A binder for this site has to satisfy several kinds of chemistry at once. The surface is built largely from β-strands, and it places aliphatic side chains, which favor burial, beside carboxylates and exposed backbone groups, which need polar partners once water is displaced. The target is a RecJ OB domain-containing protein from a Vulcanimicrobiota bacterium, possibly just one domain of it, and the binder is a nanobody. All structures and binding changes here come from computational prediction and scoring, not from laboratory measurement.

Target sequence: MTAPVVVRPLRVEPALQAQLGAATAPLSGELTLVRARIPAGGGSWRFYLVDANDPAADAILIGRLAIEGATRPAVGDVLVHVDLGPQALARLRTAHAPAIRIVTRPGRPEPLLAQAVELHRAP

Starting nanobody: DVQLVESGGGLVHPGGSLRLSCAASGRSLSDFAMGWFRQAPGKDREFVAAISWSGGRTYYADSVQGRFTISRDNDKNSVYLQMNSLKPEDTAVYYCAAAPRWLLTPYEGLYKYWGRGTQVTVSS

Predicted complex (target, then binder):
Amino acid sequence: MTAPVVVRPLRVEPALQAQLGAATAPLSGELTLVRARIPAGGGSWRFYLVDANDPAADAILIGRLAIEGATRPAVGDVLVHVDLGPQALARLRTAHAPAIRIVTRPGRPEPLLAQAVELHRAP
Amino acid sequence: DVQLVESGGGLVHPGGSLRLSCAASGRSLSDFAMGWFRQAPGKDREFVAAISWSGGRTYYADSVQGRFTISRDNDKNSVYLQMNSLKPEDTAVYYCAAAPRWLLTPYEGLYKYWGRGTQVTVSS
């Protein structure tokens, strides 16, 4: 049984992009799912940093989200805390087509759909 | 449960300024995204502004963009709305509201906790 998978291009905030070359320690970030459609009943998702043009490269888990069930779909920007360790920072420096793979956990196969996905520095 | 209490409303002339405050008790506001809504007599309640749990993102209704500023001070467990260049059309009861930390939205139906409101009147 396969869980739903969604892949979206990742837009990295310019301020964070500029910092990537100097970063020597892990950073905290915030992933914004712009105008996301949150499925009825909520769900649980994992967020992997990938390169859409290099499917052989390892996917890097950077964040998780669980939403307690709702009685109907909801729309809004969804904010996910992410950890950008050395592997994630290296990928952000070198990826041709950085993207986020959103993997829906089994048991509730509804995807988390977003119009765009952005990465910002954590506040 | 979080309780929200607005203050700072009043009567002001057109072109004037007011600063609304929303104080929270019961839980830390760092657990929430926050919004301001307003309702004029005889009209539907409308979105004014929202701020993410950390303050890093804000949204404004088109009608207030450039005139109003939402901010938060987690040490004081409070959210603020600075309202400049006030117009008679801004006359309304203003409500502070809280949504889950992971959600930044202009849609009032997604806000779980609400204050009682504070009256703002802009008049000569």

Residues are numbered sequentially along each chain, not by an antibody scheme. The starting nanobody uses two of its binding loops: CDR2 faces the target's acidic Glu30, Asp77 and Glu118, while CDR3 runs along target residues Ala74 to Leu79. Every substitution is made in the nanobody, on the running best, and is compared with that design.

## Trial 1: Aspartate at 110

With p.Leu110Asp in CDR3, the modelled interface improves. Both leucine and aspartate rest against the target's Ala74, so the contacts do not explain the gain, though a smaller, polar side chain may suit these surroundings. This variant becomes the running best.

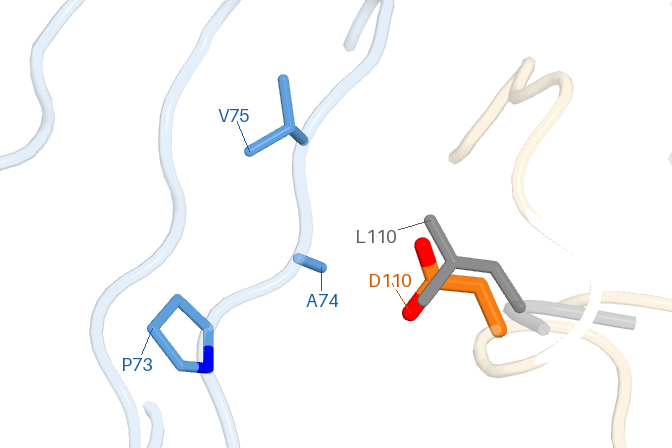
The p.Leu110Asp substitution, with the old side chain in gray, the new one in orange, and target residues Pro73, Ala74 and Val75 in blue. Only one of the repeated predictions is pictured each time, with dashes for its possible hydrogen bonds; only those that persist from model to model count as bonds in the text.

## Trial 2: Glutamine at 102

The CDR3 substitution p.Trp102Gln is predicted to impair binding severely and is dropped. Tryptophan lies against the target's Ile38, Leu65, Ile67 and Val78, while its backbone hydrogen-bonds to that of Leu79. With glutamine, the nanobody cannot be placed reliably, probably because a polar amide is poor cover for this hydrophobic patch.

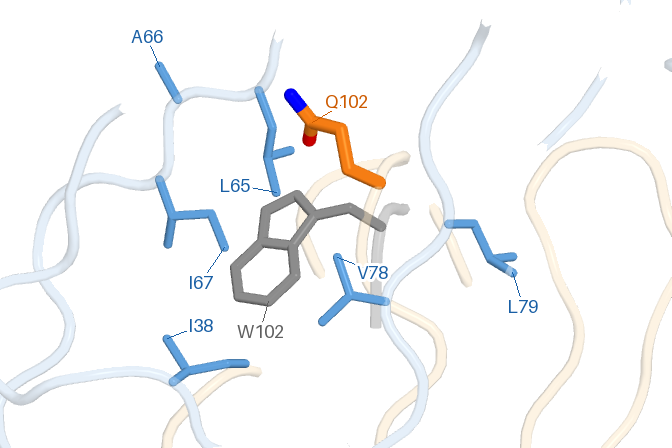
View of p.Trp102Gln with target residues Ile38, Leu65, Ile67, Val78 and Leu79.

## Trial 3: Isoleucine at 102

At the same position, p.Trp102Ile is inferior by the score, so tryptophan stays. Isoleucine keeps the backbone bond and touches the target's Leu65, Ile67 and Leu79, but loses Ile38 and Val78. A new hydrogen bond from nanobody Arg57 to target Thr32 does not make up the difference. Hydrophobicity seems to do only part of the broad indole ring's job.

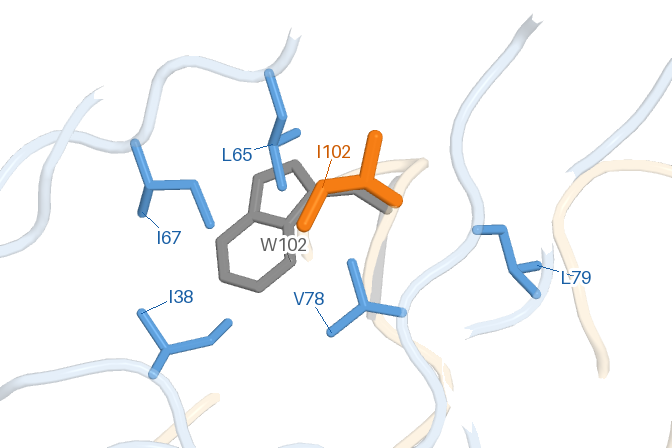
View of p.Trp102Ile with target residues Ile38, Leu65, Ile67, Val78 and Leu79.

## Trial 4: Proline at 107

After p.Tyr107Pro in CDR3, the modelled interface deteriorates sharply, and tyrosine is retained. Tyrosine leans on the target's Val75, whereas the variant has no dependable binding geometry. Proline restricts the backbone and removes its amide hydrogen, so it may distort the loop.

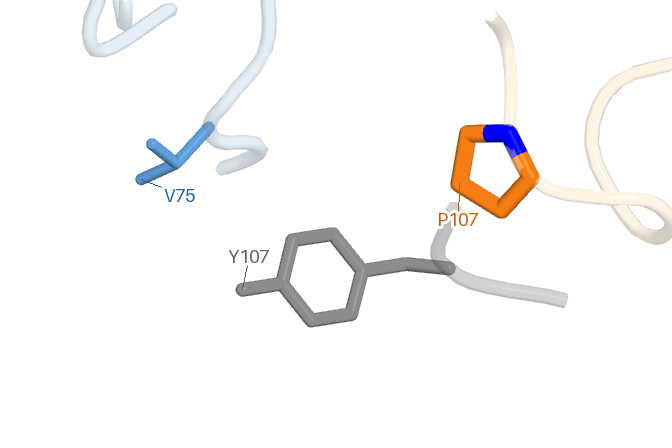
The p.Tyr107Pro substitution beside target Val75.

## Trial 5: Histidine at 57

In CDR2, p.Arg57His is expected to reduce affinity greatly and is not kept. In the running best, arginine forms a salt bridge with the target's Glu118 and a hydrogen bond to His120. The variant yields no trustworthy complex, plausibly because histidine is shorter and mostly uncharged at neutral pH.

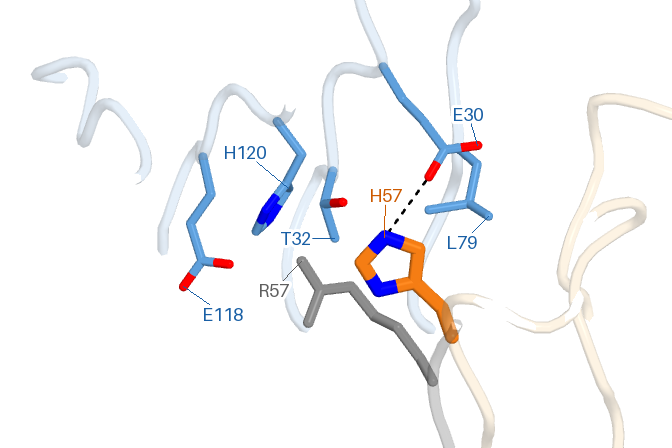
View of p.Arg57His with target residues Glu30, Thr32, Glu118 and His120.

## Trial 6: Isoleucine at 103

The CDR3 variant p.Leu103Ile is far inferior by the score and is discarded. Leucine sits against the target's Gly76, and its isomer leaves the docking uncertain. The flanking nanobody residues, Trp102 and Leu104, both pair with the target's backbone, so branching at the β-carbon may crowd a closely fitted segment.

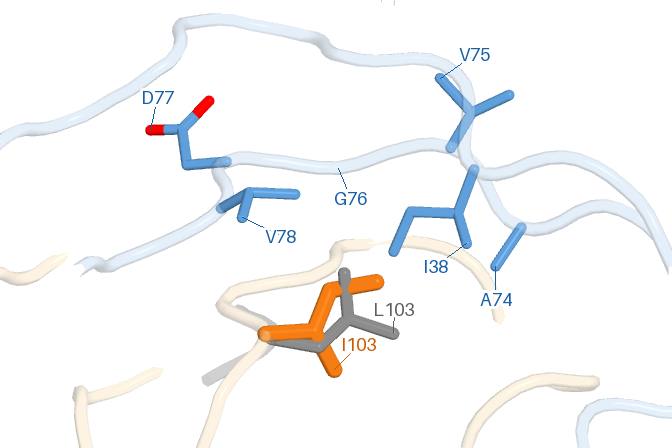
View of p.Leu103Ile with target residues Ile38 and Ala74 to Val78.

## Trial 7: Aspartate at 57

Back in CDR2, p.Arg57Asp is predicted to impair binding strongly, and arginine stays. No reliable arrangement replaces arginine's bonds to the target's Glu118 and His120. Aspartate would bring a negative charge to an acidic surface, likely turning attraction into repulsion.

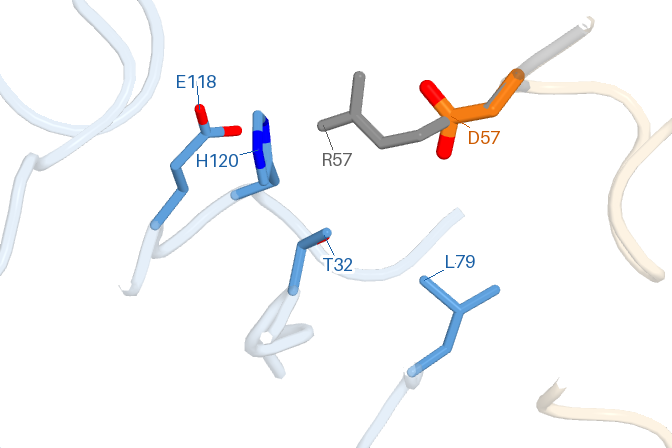
The p.Arg57Asp variant laid onto the earlier design's pose, with target Thr32, Leu79, Glu118 and His120.

## Trial 8: Tyrosine at 57

With p.Arg57Tyr, the modelled interface deteriorates greatly, leaving the running best unchanged. Tyrosine offers length and a hydrogen-bonding hydroxyl, but cannot reproduce arginine's salt bridge to target Glu118. The lack of a convincing complex suggests that these features are no substitute for charge.

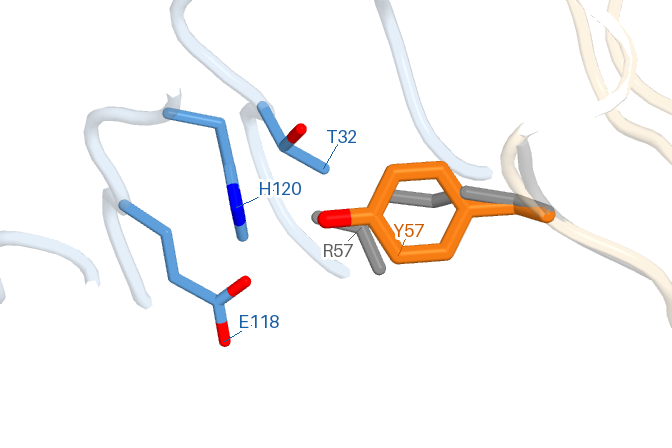
The p.Arg57Tyr variant superimposed on the earlier design's pose, with target Thr32, Glu118 and His120.

## Trial 9: Leucine at 57

The substitution p.Arg57Leu is expected to reduce affinity steeply and is set aside. Leucine resembles arginine's hydrocarbon stem but has no polar tip for the target's Glu118 or His120. The nanobody's placement again becomes uncertain, which points to the charged tip as the important part.

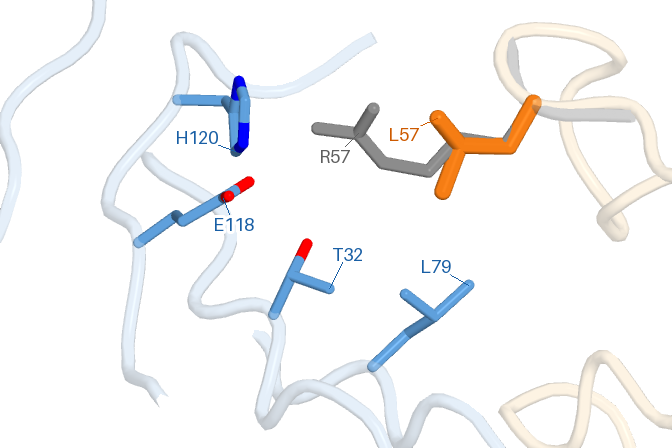
The p.Arg57Leu variant placed in the earlier design's pose, with target Thr32, Leu79, Glu118 and His120.

## Trial 10: Valine at 106

In CDR3, p.Pro106Val is predicted to improve binding greatly. Neither residue makes a persistent contact with the target, so direct interactions do not explain the result. One possibility is that removing proline's ring lets neighboring residues settle more favorably. Val106 joins Asp110 in the running best.

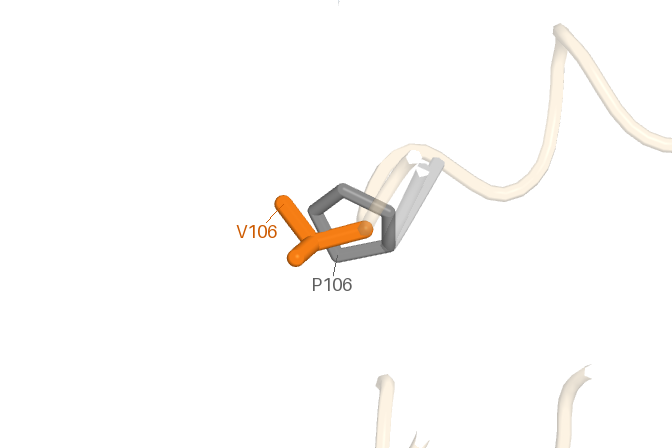
The p.Pro106Val substitution, with no target residue near enough to be drawn.

## Trial 11: Glutamate at 107

With p.Tyr107Glu, the modelled interface is essentially unchanged, and the substitution is not adopted. Glutamate only grazes the target's Val75, where tyrosine makes fuller contact. That packing therefore seems to contribute little, supporting the idea that proline's penalty here comes from the backbone.

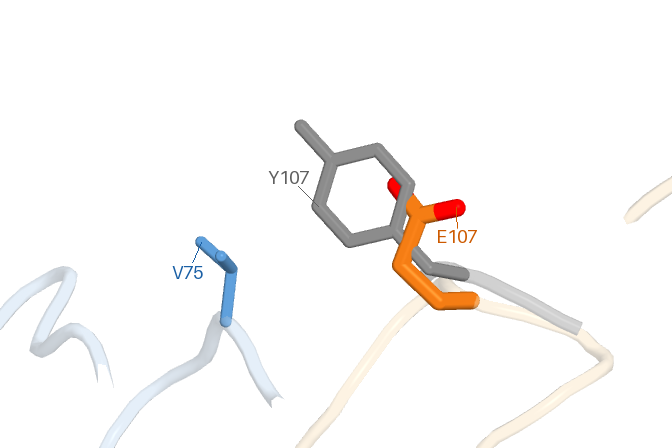
The p.Tyr107Glu substitution beside target Val75.

## Trial 12: Asparagine at 110

The CDR3 substitution p.Asp110Asn is expected to enhance affinity. By this stage, aspartate makes a salt bridge with the target's Arg72, touches Ala74 and hydrogen-bonds to the Val75 backbone. Asparagine gives up the salt bridge, keeps the other contacts and adds a hydrogen bond to the backbone of target Pro73. Nanobody Leu103 also gains contact with target Ala74.

An amide can donate hydrogen bonds as well as accept them, which may make it a better match for exposed backbone than a carboxylate. The running best now carries Val106 and Asn110.

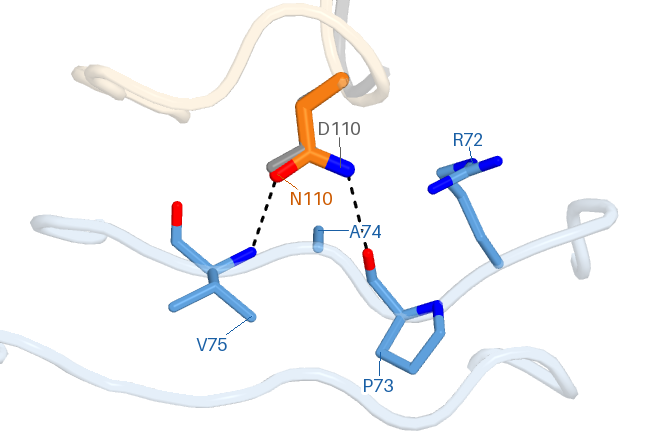
View of p.Asp110Asn with target residues Arg72, Pro73, Ala74 and Val75.

## Trial 13: Valine at 102

The variant p.Trp102Val is far inferior by the score and is not retained. In the running best, tryptophan spans the target's Ile38, Ile67, Ala74 and Val78. Valine preserves the backbone bond to Leu79, but its side chain meets only Leu65. Backbone pairing apparently cannot compensate for leaving so much of the patch uncovered.

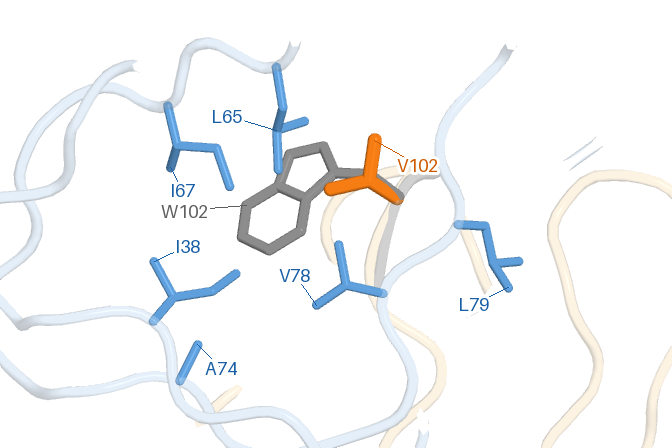
View of p.Trp102Val with target residues Ile38, Leu65, Ile67, Ala74, Val78 and Leu79.

## Trial 14: Lysine at 57

In CDR2, p.Arg57Lys leaves predicted binding about the same, so arginine remains. Arginine now lies against the target's Thr32 and forms salt bridges with Asp77 and Glu118, while lysine keeps only the Asp77 bridge. Set beside histidine, aspartate, tyrosine and leucine, this suggests that a positive charge on a long side chain matters more than its exact partners.

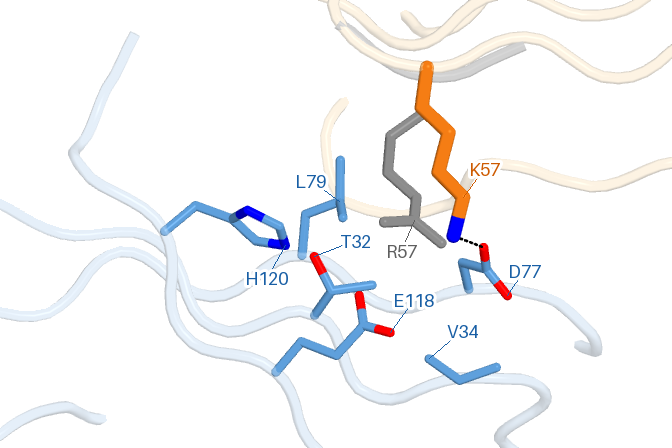
View of p.Arg57Lys with target residues Thr32, Asp77, Glu118 and His120.

## Trial 15: Aspartate at 109

The CDR3 variant p.Gly109Asp is comparable by the score and is not carried forward. Glycine merely brushes the target's Arg72, whereas aspartate rests against it and forms a salt bridge. The cost of stripping water from both charges, or of losing glycine's flexibility, may cancel the new attraction.

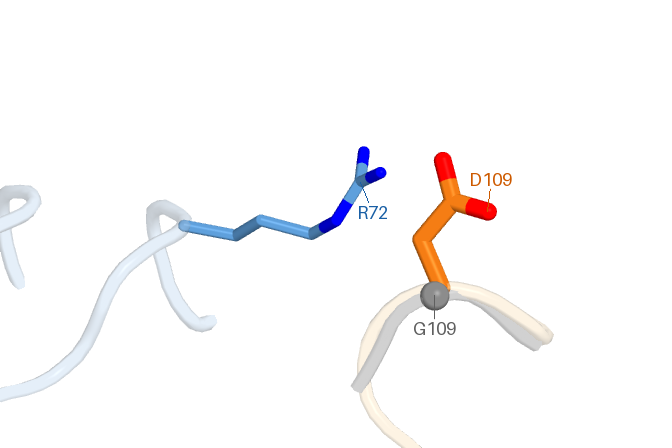
The p.Gly109Asp substitution beside target Arg72.

## Trial 16: Arginine at 107

With p.Tyr107Arg, expected affinity hardly shifts, and tyrosine stays. Arginine takes over the contact with target Val75, presumably through its hydrocarbon stem. Since glutamate is also tolerated, charge seems unimportant at this position.

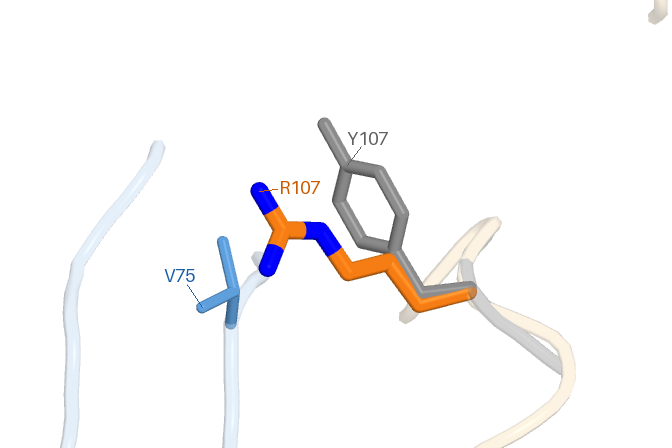
The p.Tyr107Arg substitution beside target Val75.

## Trial 17: Methionine at 107

After p.Tyr107Met, the modelled interface holds roughly steady, and the running best stands. Methionine lies against target Val75 as tyrosine does, suggesting that an aromatic ring offers no special advantage here.

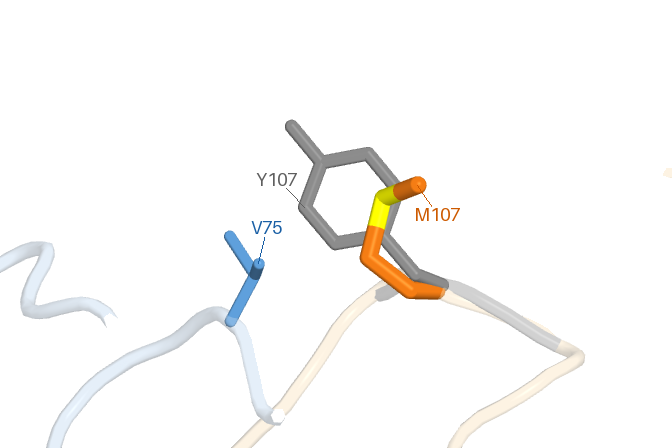
The p.Tyr107Met substitution beside target Val75.

## The resulting design

The overall best is p.Pro106Val/p.Leu110Asn, with position 110 reached by way of aspartate. It is far superior to the starting nanobody by the score, and its interface is predicted with confidence.

Final nanobody: DVQLVESGGGLVHPGGSLRLSCAASGRSLSDFAMGWFRQAPGKDREFVAAISWSGGRTYYADSVQGRFTISRDNDKNSVYLQMNSLKPEDTAVYYCAAAPRWLLTVYEGNYKYWGRGTQVTVSS

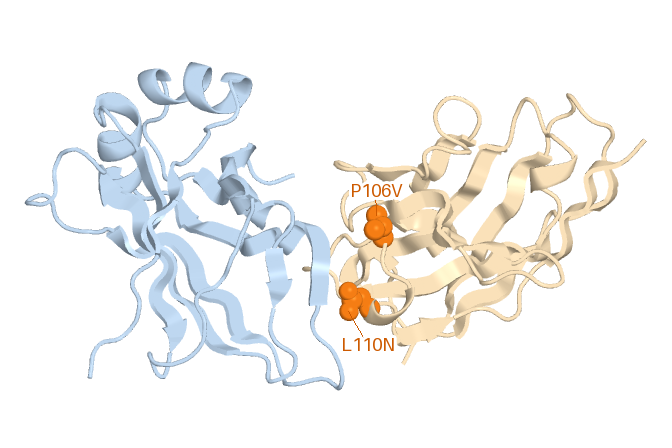
The whole final complex, with the target in pale blue, the nanobody in pale orange, and the side chains changed by p.Pro106Val/p.Leu110Asn as orange spheres.

## What this target wants

The predictions favor a large hydrophobic side chain at nanobody position 102, with tryptophan the best of those tried, to cover the target's Ile38, Ile67 and Val78. They also favor arginine or lysine at 57, facing target Asp77 and Glu118, and leucine at 103 against target Gly76. Asparagine at 110 suits the target's backbone at Pro73 and Val75, while valine is preferred to proline at 106, perhaps through loop shape.

The nanobody's Trp53, Ser54, Tyr59, Leu104 and Thr105 also contact the target, but their preferences are untested. Position 107 accepts varied side chains, and an added salt bridge from 109 brings no predicted gain. The changes to avoid, according to the predictions, are a smaller or polar residue at 102, loss of the positive charge at 57, isoleucine at 103, and proline at 106 or 107.